Biochemist: The target is a thioesterase from Bacillaceae: MEIKVRINETDMLGHINHASYFTYMEEARLDFLRGLGMDVKDENFMIVLASATCDFIQQGYFGQSLEVQTTVKKIGTTSFTLGNDILEKESNELIAQGEVTVVYFDKENQKPTPLPAELKEQLQAHISPHNETKSS

The starting nanobody, numbered sequentially along its chain, is: EVQLVESGGGLVQAGGSLRLSCVASGIDIGDYILAWYRQPPGNERDWVATIFLKDTIYADSVKGRFTVSRDNAKNTLYLQMNSLEPEDTATYYCWDDYNEIWGQGTLVTVSS

In silico complex, binder last:
């Protein structure tokens, strides 16, 4: 997913604000989940953000185009973890790298629920090749 | 390799309090989504609470009475149960969402 860095996403030194990286990760997460059909399939489900981390590898600047790449790091029973690599699009250099963990909820009953088999299967197809996932 | 061991169950009078412990090995408890479940006699396992990185969510039946916490240095998850009722009688299980691992359970009996 491509993002163009806007001036209000940078600080007085011309660097991307640290908080902006979490916004980029959120946009990428929603785009990824939409691509898996979650938005159109079940009005009774929701996701809850359990954790998010981001490592700032090098400086990002106003006017850059970024590519946010999403992979699946872990798949639990009611949760999954996504990795986001934030690359400068022209150079393909890593700018930031983060992880988010989300929990699948039954919206009506407000409790965690097991990932549907179809969703779990689609998540497995996007597993990062660098690390072995938990799949027991 | 991953193990969860519950303890602290026992017999308690209605209105009393009890603290359960779940000691983990093979994982770093601070990096995992963990939960408490309970199985009342003759019934299915019910969700009690789930602890995330910073936040905890509770089933409606235990809100305001039960509190989950963790001690990362001891690799231990706790369930503080206050204002206990006979309906809280169950075997309590600690659960690891990623590894799909249950503990052996600890029995809590609340007498009237």
């Amino acid at each position: 997913m491509e993002i163009k860095v806007r001036i209000n996403e940078t600080d007085m030194l011309g660097h991307i604000n640290h908080a902006s990286y979490f916004t980029y990760m959120e946009e990428a997460r929603l785009d990824f989940l939409r691509g898996l059909g979650m938005d159109v399939k079940d009005e009774n489900f929701m996701i809850v953000l359990a954790s998010a981390t981001c490592d700032f590898i090098q400086q990002g600047y106003f006017g850059q185009s970024l590519e946010v790449q999403t992979t699946v790091k872990k798949i639990g029973t009611t949760s999954f973890t996504l990795g986001n690599d934030i690359l400068e699009k022209e150079s393909n250099e890593l700018i930031a790298q983060g992880e988010v963990t989300v929990v699948y909820f039954d919206k009506e009953n407000q409790k965690p629920t097991p990932l549907p088999a179809e969703l779990k299967e689609q998540l497995q197809a996007h597993i990062s090749p660098h690390n072995e996932t938990k799949s027991s | 390799e991953v193990q969860l061991v519950e303890s602290g169950g026992g017999l308690v009078q209605a209105g009393g309090s009890l603290r359960l412990s779940c000691v983990a090995s093979g994982i770093d408890i601070g990096d995992y989504i963990l939960a408490w479940y309970r199985q009342p006699p003759g019934n299915e396992r019910d969700w009690v609470a789930t602890i995330f990185l910073k936040d905890t969510i509770y089933a409606d039946s235990v809100k305001g009475r039960f509190t989950v916490s963790r001690d990362n240095a001891k690799n231990t998850l706790y369930l503080q149960m206050n204002s206990l009722e006979p309906e809280d009688t169950a075997t309590y299980y600690c659960w690891d969402d990623y590894n799909e691992i249950w503990g052996q359970g600890t029995l809590v009996t609340v007498s009237s």

Structural biologist: All the structures and binding effects we discuss are computed, not measured.

Biochemist: What does D97S do in the binder's CDR3?

Structural biologist: It is predicted to be harmful. D97 hydrogen-bonds to the backbone of target T77 and T78, and also to T78 and S79 themselves. With serine, the binder cannot be placed reliably. A short, neutral hydroxyl probably cannot replace a carboxylate that accepts hydrogen bonds from several directions.

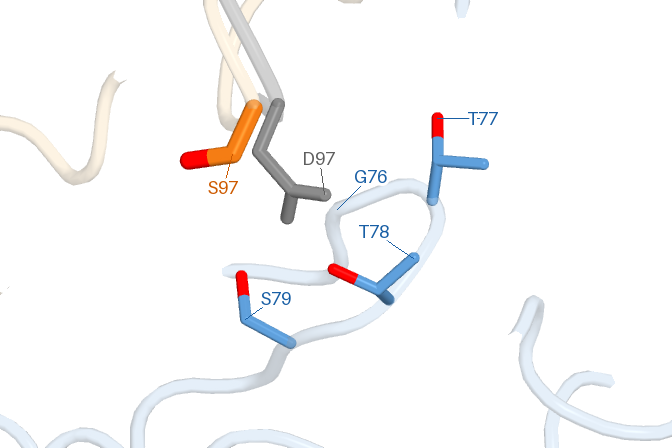
D97S laid onto the earlier pose near target G76 to S79, with the old side chain gray, the new one orange and target residues blue. Throughout, dashed lines are the polar contacts of just the one model drawn; some don't hold up in repeat predictions, and the text doesn't count them.

Biochemist: And W95Y, in the same loop?

Structural biologist: Predicted binding is weaker. W95 rests against target T77, whereas the tyrosine mutant has no dependable pose. Keeping an aromatic ring is apparently not enough.

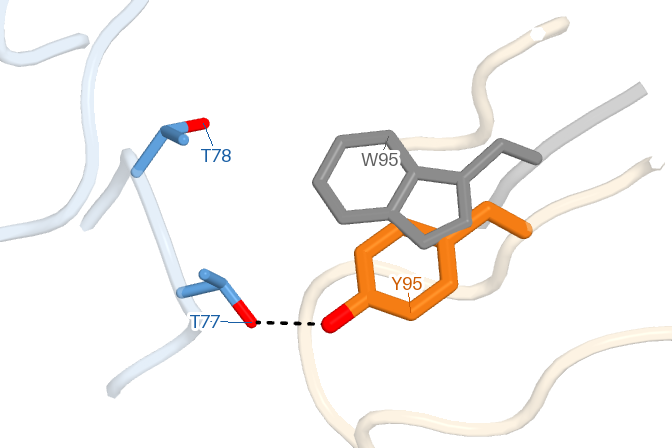
W95Y beside target T77 and T78.

Biochemist: What about E100F, also in CDR3?

Structural biologist: That mutant is less likely to bind, by the model. E100 hydrogen-bonds to target T77, which a phenylalanine side chain cannot do, and the pose becomes uncertain.

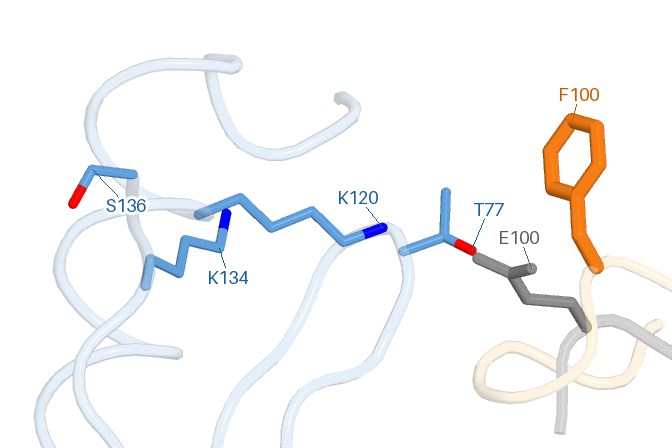
E100F with target T77, K120, K134 and S136.

Biochemist: How does L53W fare in CDR2?

Structural biologist: Predicted affinity is about the same. L53 has no consistent contact to lose, although the binder's placement with tryptophan is doubtful. The working design stays as it is.

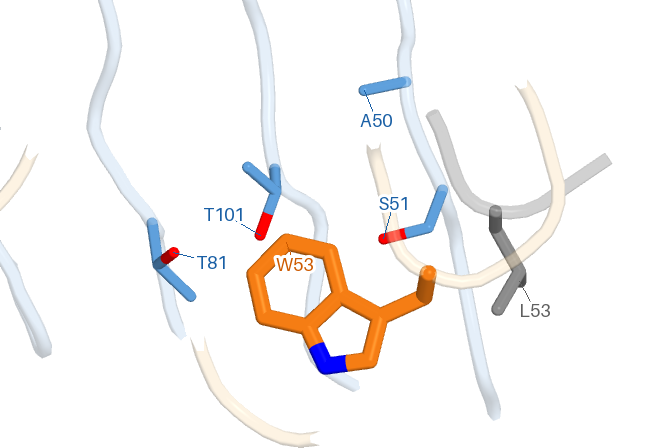
L53W with target A50, S51, T81 and T101.

Biochemist: What happens with E100D?

Structural biologist: Predicted binding is far stronger, and this becomes the working design. Aspartate only grazes target T77, giving up the glutamate's hydrogen bond, while binder W95 gains contact with target T78. A shorter acid may let CDR3 settle more closely, though the contacts hardly explain so large a gain.

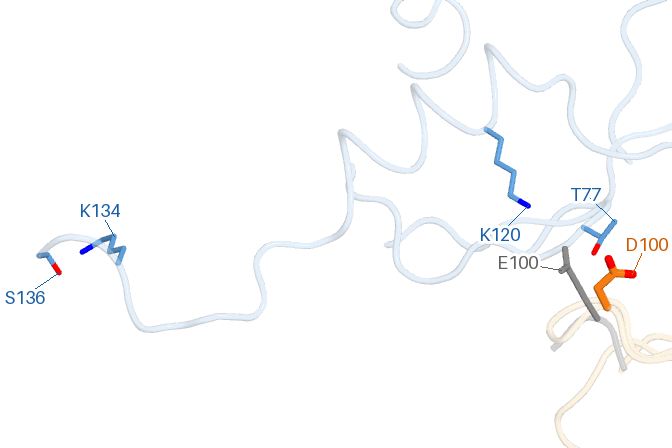
E100D with target T77, K120, K134 and S136.

Biochemist: And L53I on that background?

Structural biologist: It is predicted to be harmless, with no gain, so leucine stays. Either isomer just brushes target S51, suggesting a peripheral position.

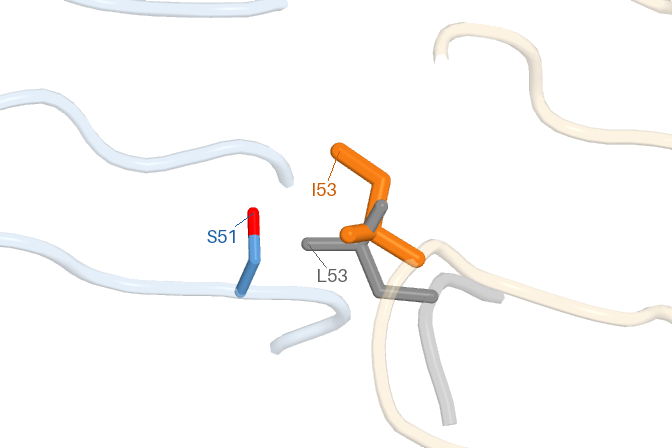
L53I near target S51.

Biochemist: What does I57Y do in CDR2?

Structural biologist: The substitution is predicted to be damaging. Isoleucine lies against target F105, but tyrosine loses that contact and only skims L49 and A50. Binder F52 also trades target V103 for S51 and T101. The rigid ring may fit poorly where an aliphatic chain sits comfortably.

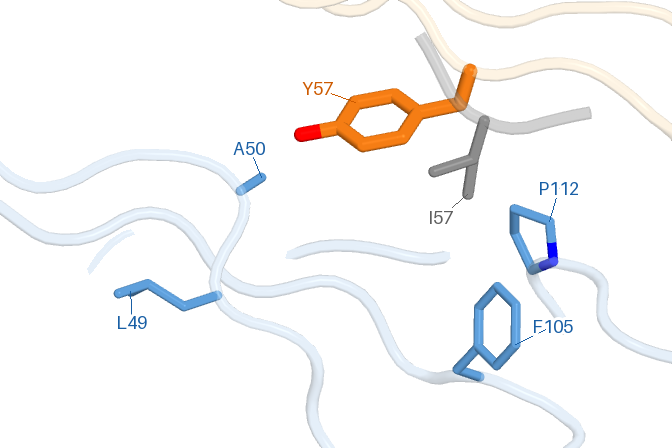
I57Y with target L49, A50, F105 and P112.

Biochemist: How about D55T, nearby?

Structural biologist: Predicted affinity is higher, so it joins the working design. Aspartate has no persistent contact, whereas threonine nestles against target A50 and hydrogen-bonds to its backbone. A hydroxyl paired with a methyl suits a strand offering both backbone groups and a small nonpolar side chain. Binder F52 again moves from target V103 to S51 and T101; since I57Y does that too, the new A50 contacts are the likelier explanation.

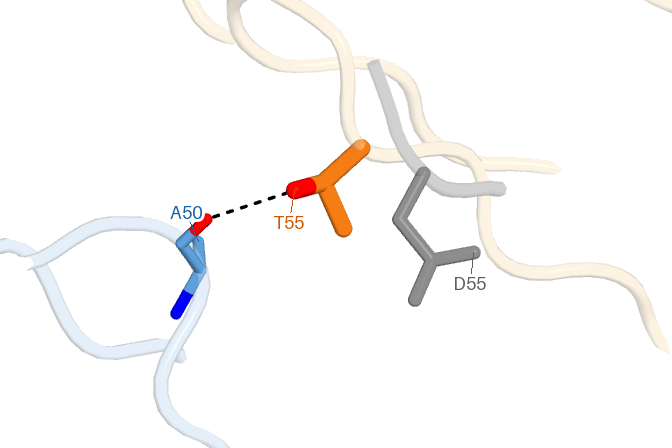
D55T beside target A50.

Biochemist: What comes of W95N?

Structural biologist: It is predicted to be tolerated, without benefit, and is not kept. Tryptophan covers target T77 and T78; asparagine still touches T77 and hydrogen-bonds to it, but the pose shifts. Binder I57 reaches target P112, binder D97 bonds to the backbone of target S79, and binder N99 bonds to target K74. Meanwhile, binder T55 loses its bond to target A50, and binder F52 leaves target S51 and T101. These gains and losses may cancel.

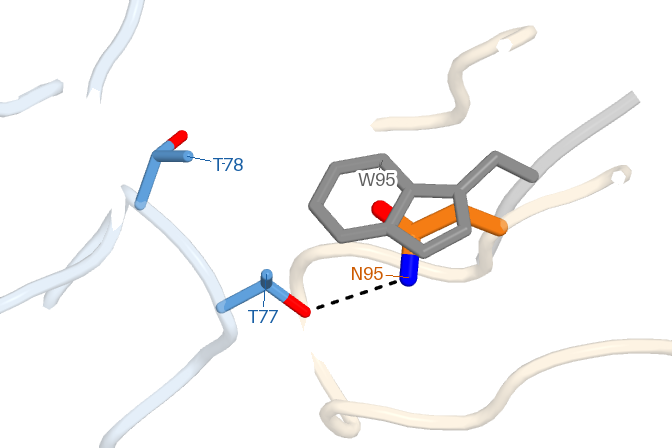
W95N beside target T77 and T78.

Biochemist: And D97W?

Structural biologist: The mutant is far less likely to bind, by the model. Aspartate fits against target G76, T77 and T78 while maintaining its hydrogen bonds. Tryptophan leaves no credible pose, probably because it is bulky and lacks the accepting oxygens.

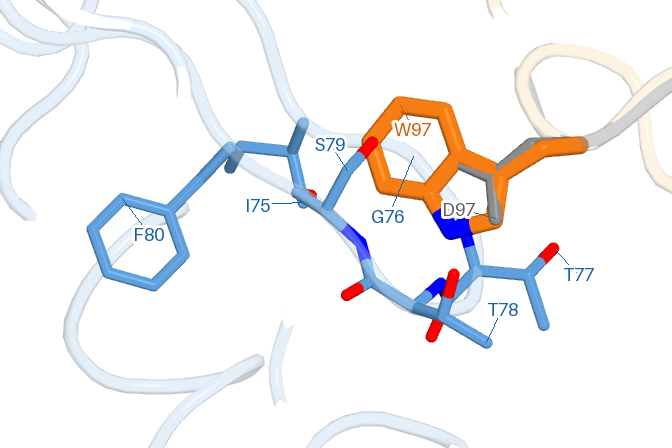
D97W laid onto the earlier pose, with target I75 to F80.

Biochemist: What does T50G change in CDR2?

Structural biologist: Predicted binding is essentially unchanged, and threonine stays. Its faint contact with target P112 disappears. Binder F52 swaps target S51 and T101 for V103 and P112, perhaps using the freed space, and binder D46 forms a salt bridge with target K111, all for no net advantage.

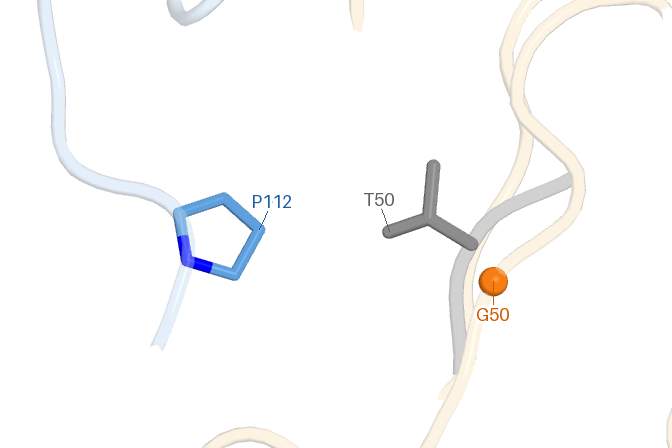
T50G near target P112.

Biochemist: What about D97L?

Structural biologist: Predicted affinity is much lower, with no trustworthy pose. Leucine is branched like aspartate but cannot make its side-chain hydrogen bonds to the target's T77 to S79 stretch. Shape alone seems insufficient.

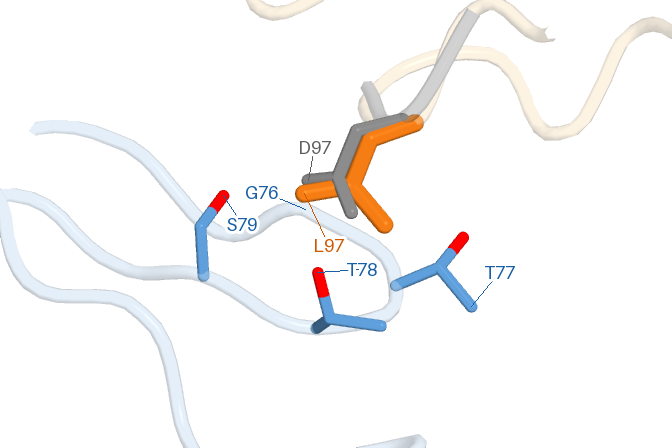
D97L laid onto the earlier pose, with target G76 to S79.

Biochemist: How does I33Y fare in CDR1?

Structural biologist: It is predicted to be harmful. Isoleucine lightly touches target S79 and T101, while tyrosine presses against S79 and V103. Closer contact need not help: the ring may crowd the site or bury its hydroxyl without a partner.

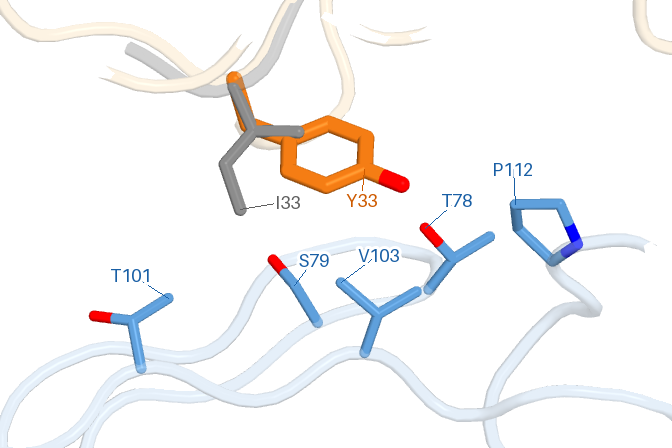
I33Y with target T78, S79, T101, V103 and P112.

Biochemist: And D97H?

Structural biologist: This is predicted to be severely damaging. The aspartate's network with target T77, T78 and S79 gives way to an unresolved pose. Histidine can hydrogen-bond, but presumably lacks the necessary charge and geometry, as serine, tryptophan and leucine do.

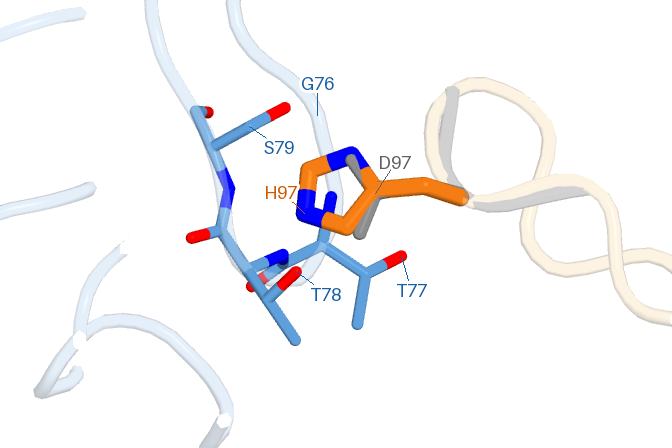
D97H laid onto the earlier pose, with target G76 to S79.

Biochemist: What does I33L do?

Structural biologist: It is predicted to be helpful and enters the working design. Leucine keeps the light contacts with target S79 and T101 and just reaches V103. Moving the branch outward may improve the fit without tyrosine's bulk, though the contact change is small.

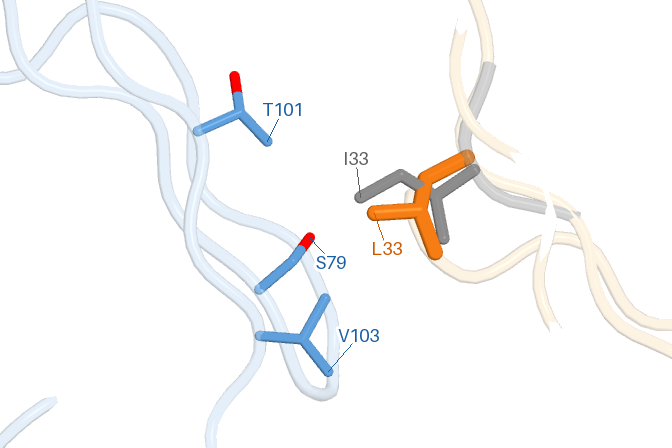
I33L with target S79, T101 and V103.

Biochemist: And I57M?

Structural biologist: Predicted affinity holds about level, so isoleucine stays. In this working design it only grazes target V48 and F105. Methionine sits more firmly on both and on A50, and binder D46 gains a salt bridge with target K111. The contacts do not explain the lack of benefit, but flexibility may let methionine fit where tyrosine fares poorly.

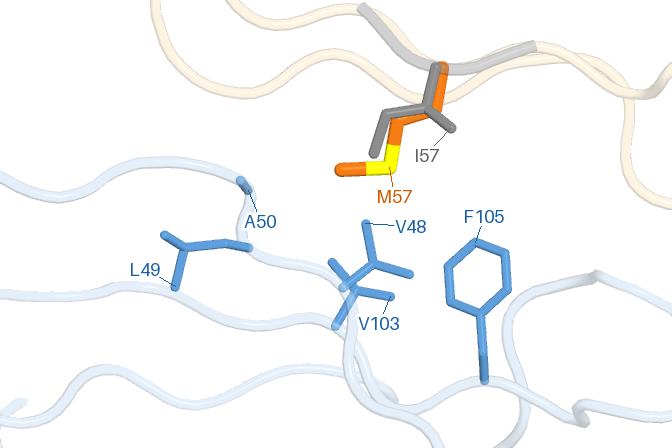
I57M with target V48, L49, A50, V103 and F105.

Biochemist: Which design is best overall?

Structural biologist: I33L+D55T+E100D, with a confidently modelled interface and far stronger predicted binding than the start. Its sequence is: EVQLVESGGGLVQAGGSLRLSCVASGIDIGDYLLAWYRQPPGNERDWVATIFLKTTIYADSVKGRFTVSRDNAKNTLYLQMNSLEPEDTATYYCWDDYNDIWGQGTLVTVSS

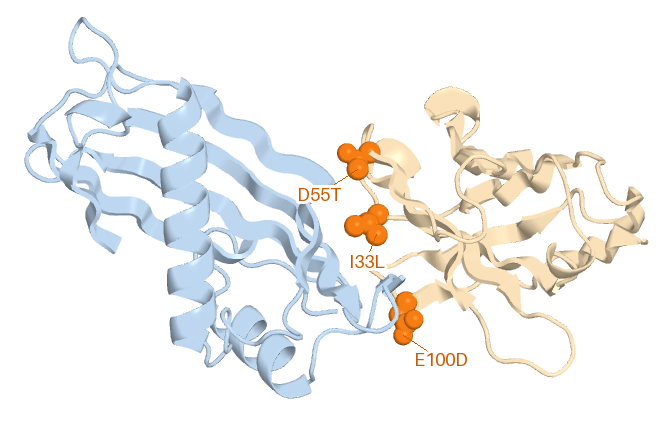
The final complex, with the target pale blue, the binder pale orange and the side chains that differ from the start as orange spheres.

Biochemist: So what does this target want from a binder?

Structural biologist: Above all, the predictions favor aspartate at binder position 97, hydrogen-bonding to the target's T77 to S79 stretch. Around it, binder W95 covers target T77 and T78, though asparagine is tolerated in a shifted pose. Binder Y98 lies against target K74, and a short acid is preferred at binder position 100.

On the target's strands, binder F52 meets A50, S51 and T101, and a small hydroxyl-bearing residue, binder T55, bonds to the A50 backbone. The binder's framework W47 covers target F105, K111 and P112. W47, F52 and Y98 are never substituted, so their importance is inferred from contacts alone.

The predictions also favor aliphatic side chains at binder positions 33 and 57, specifically leucine at 33, while 50 and 53 appear permissive. They argue against replacing D97, against tyrosine at 33, 57 or 95, and against phenylalanine at 100.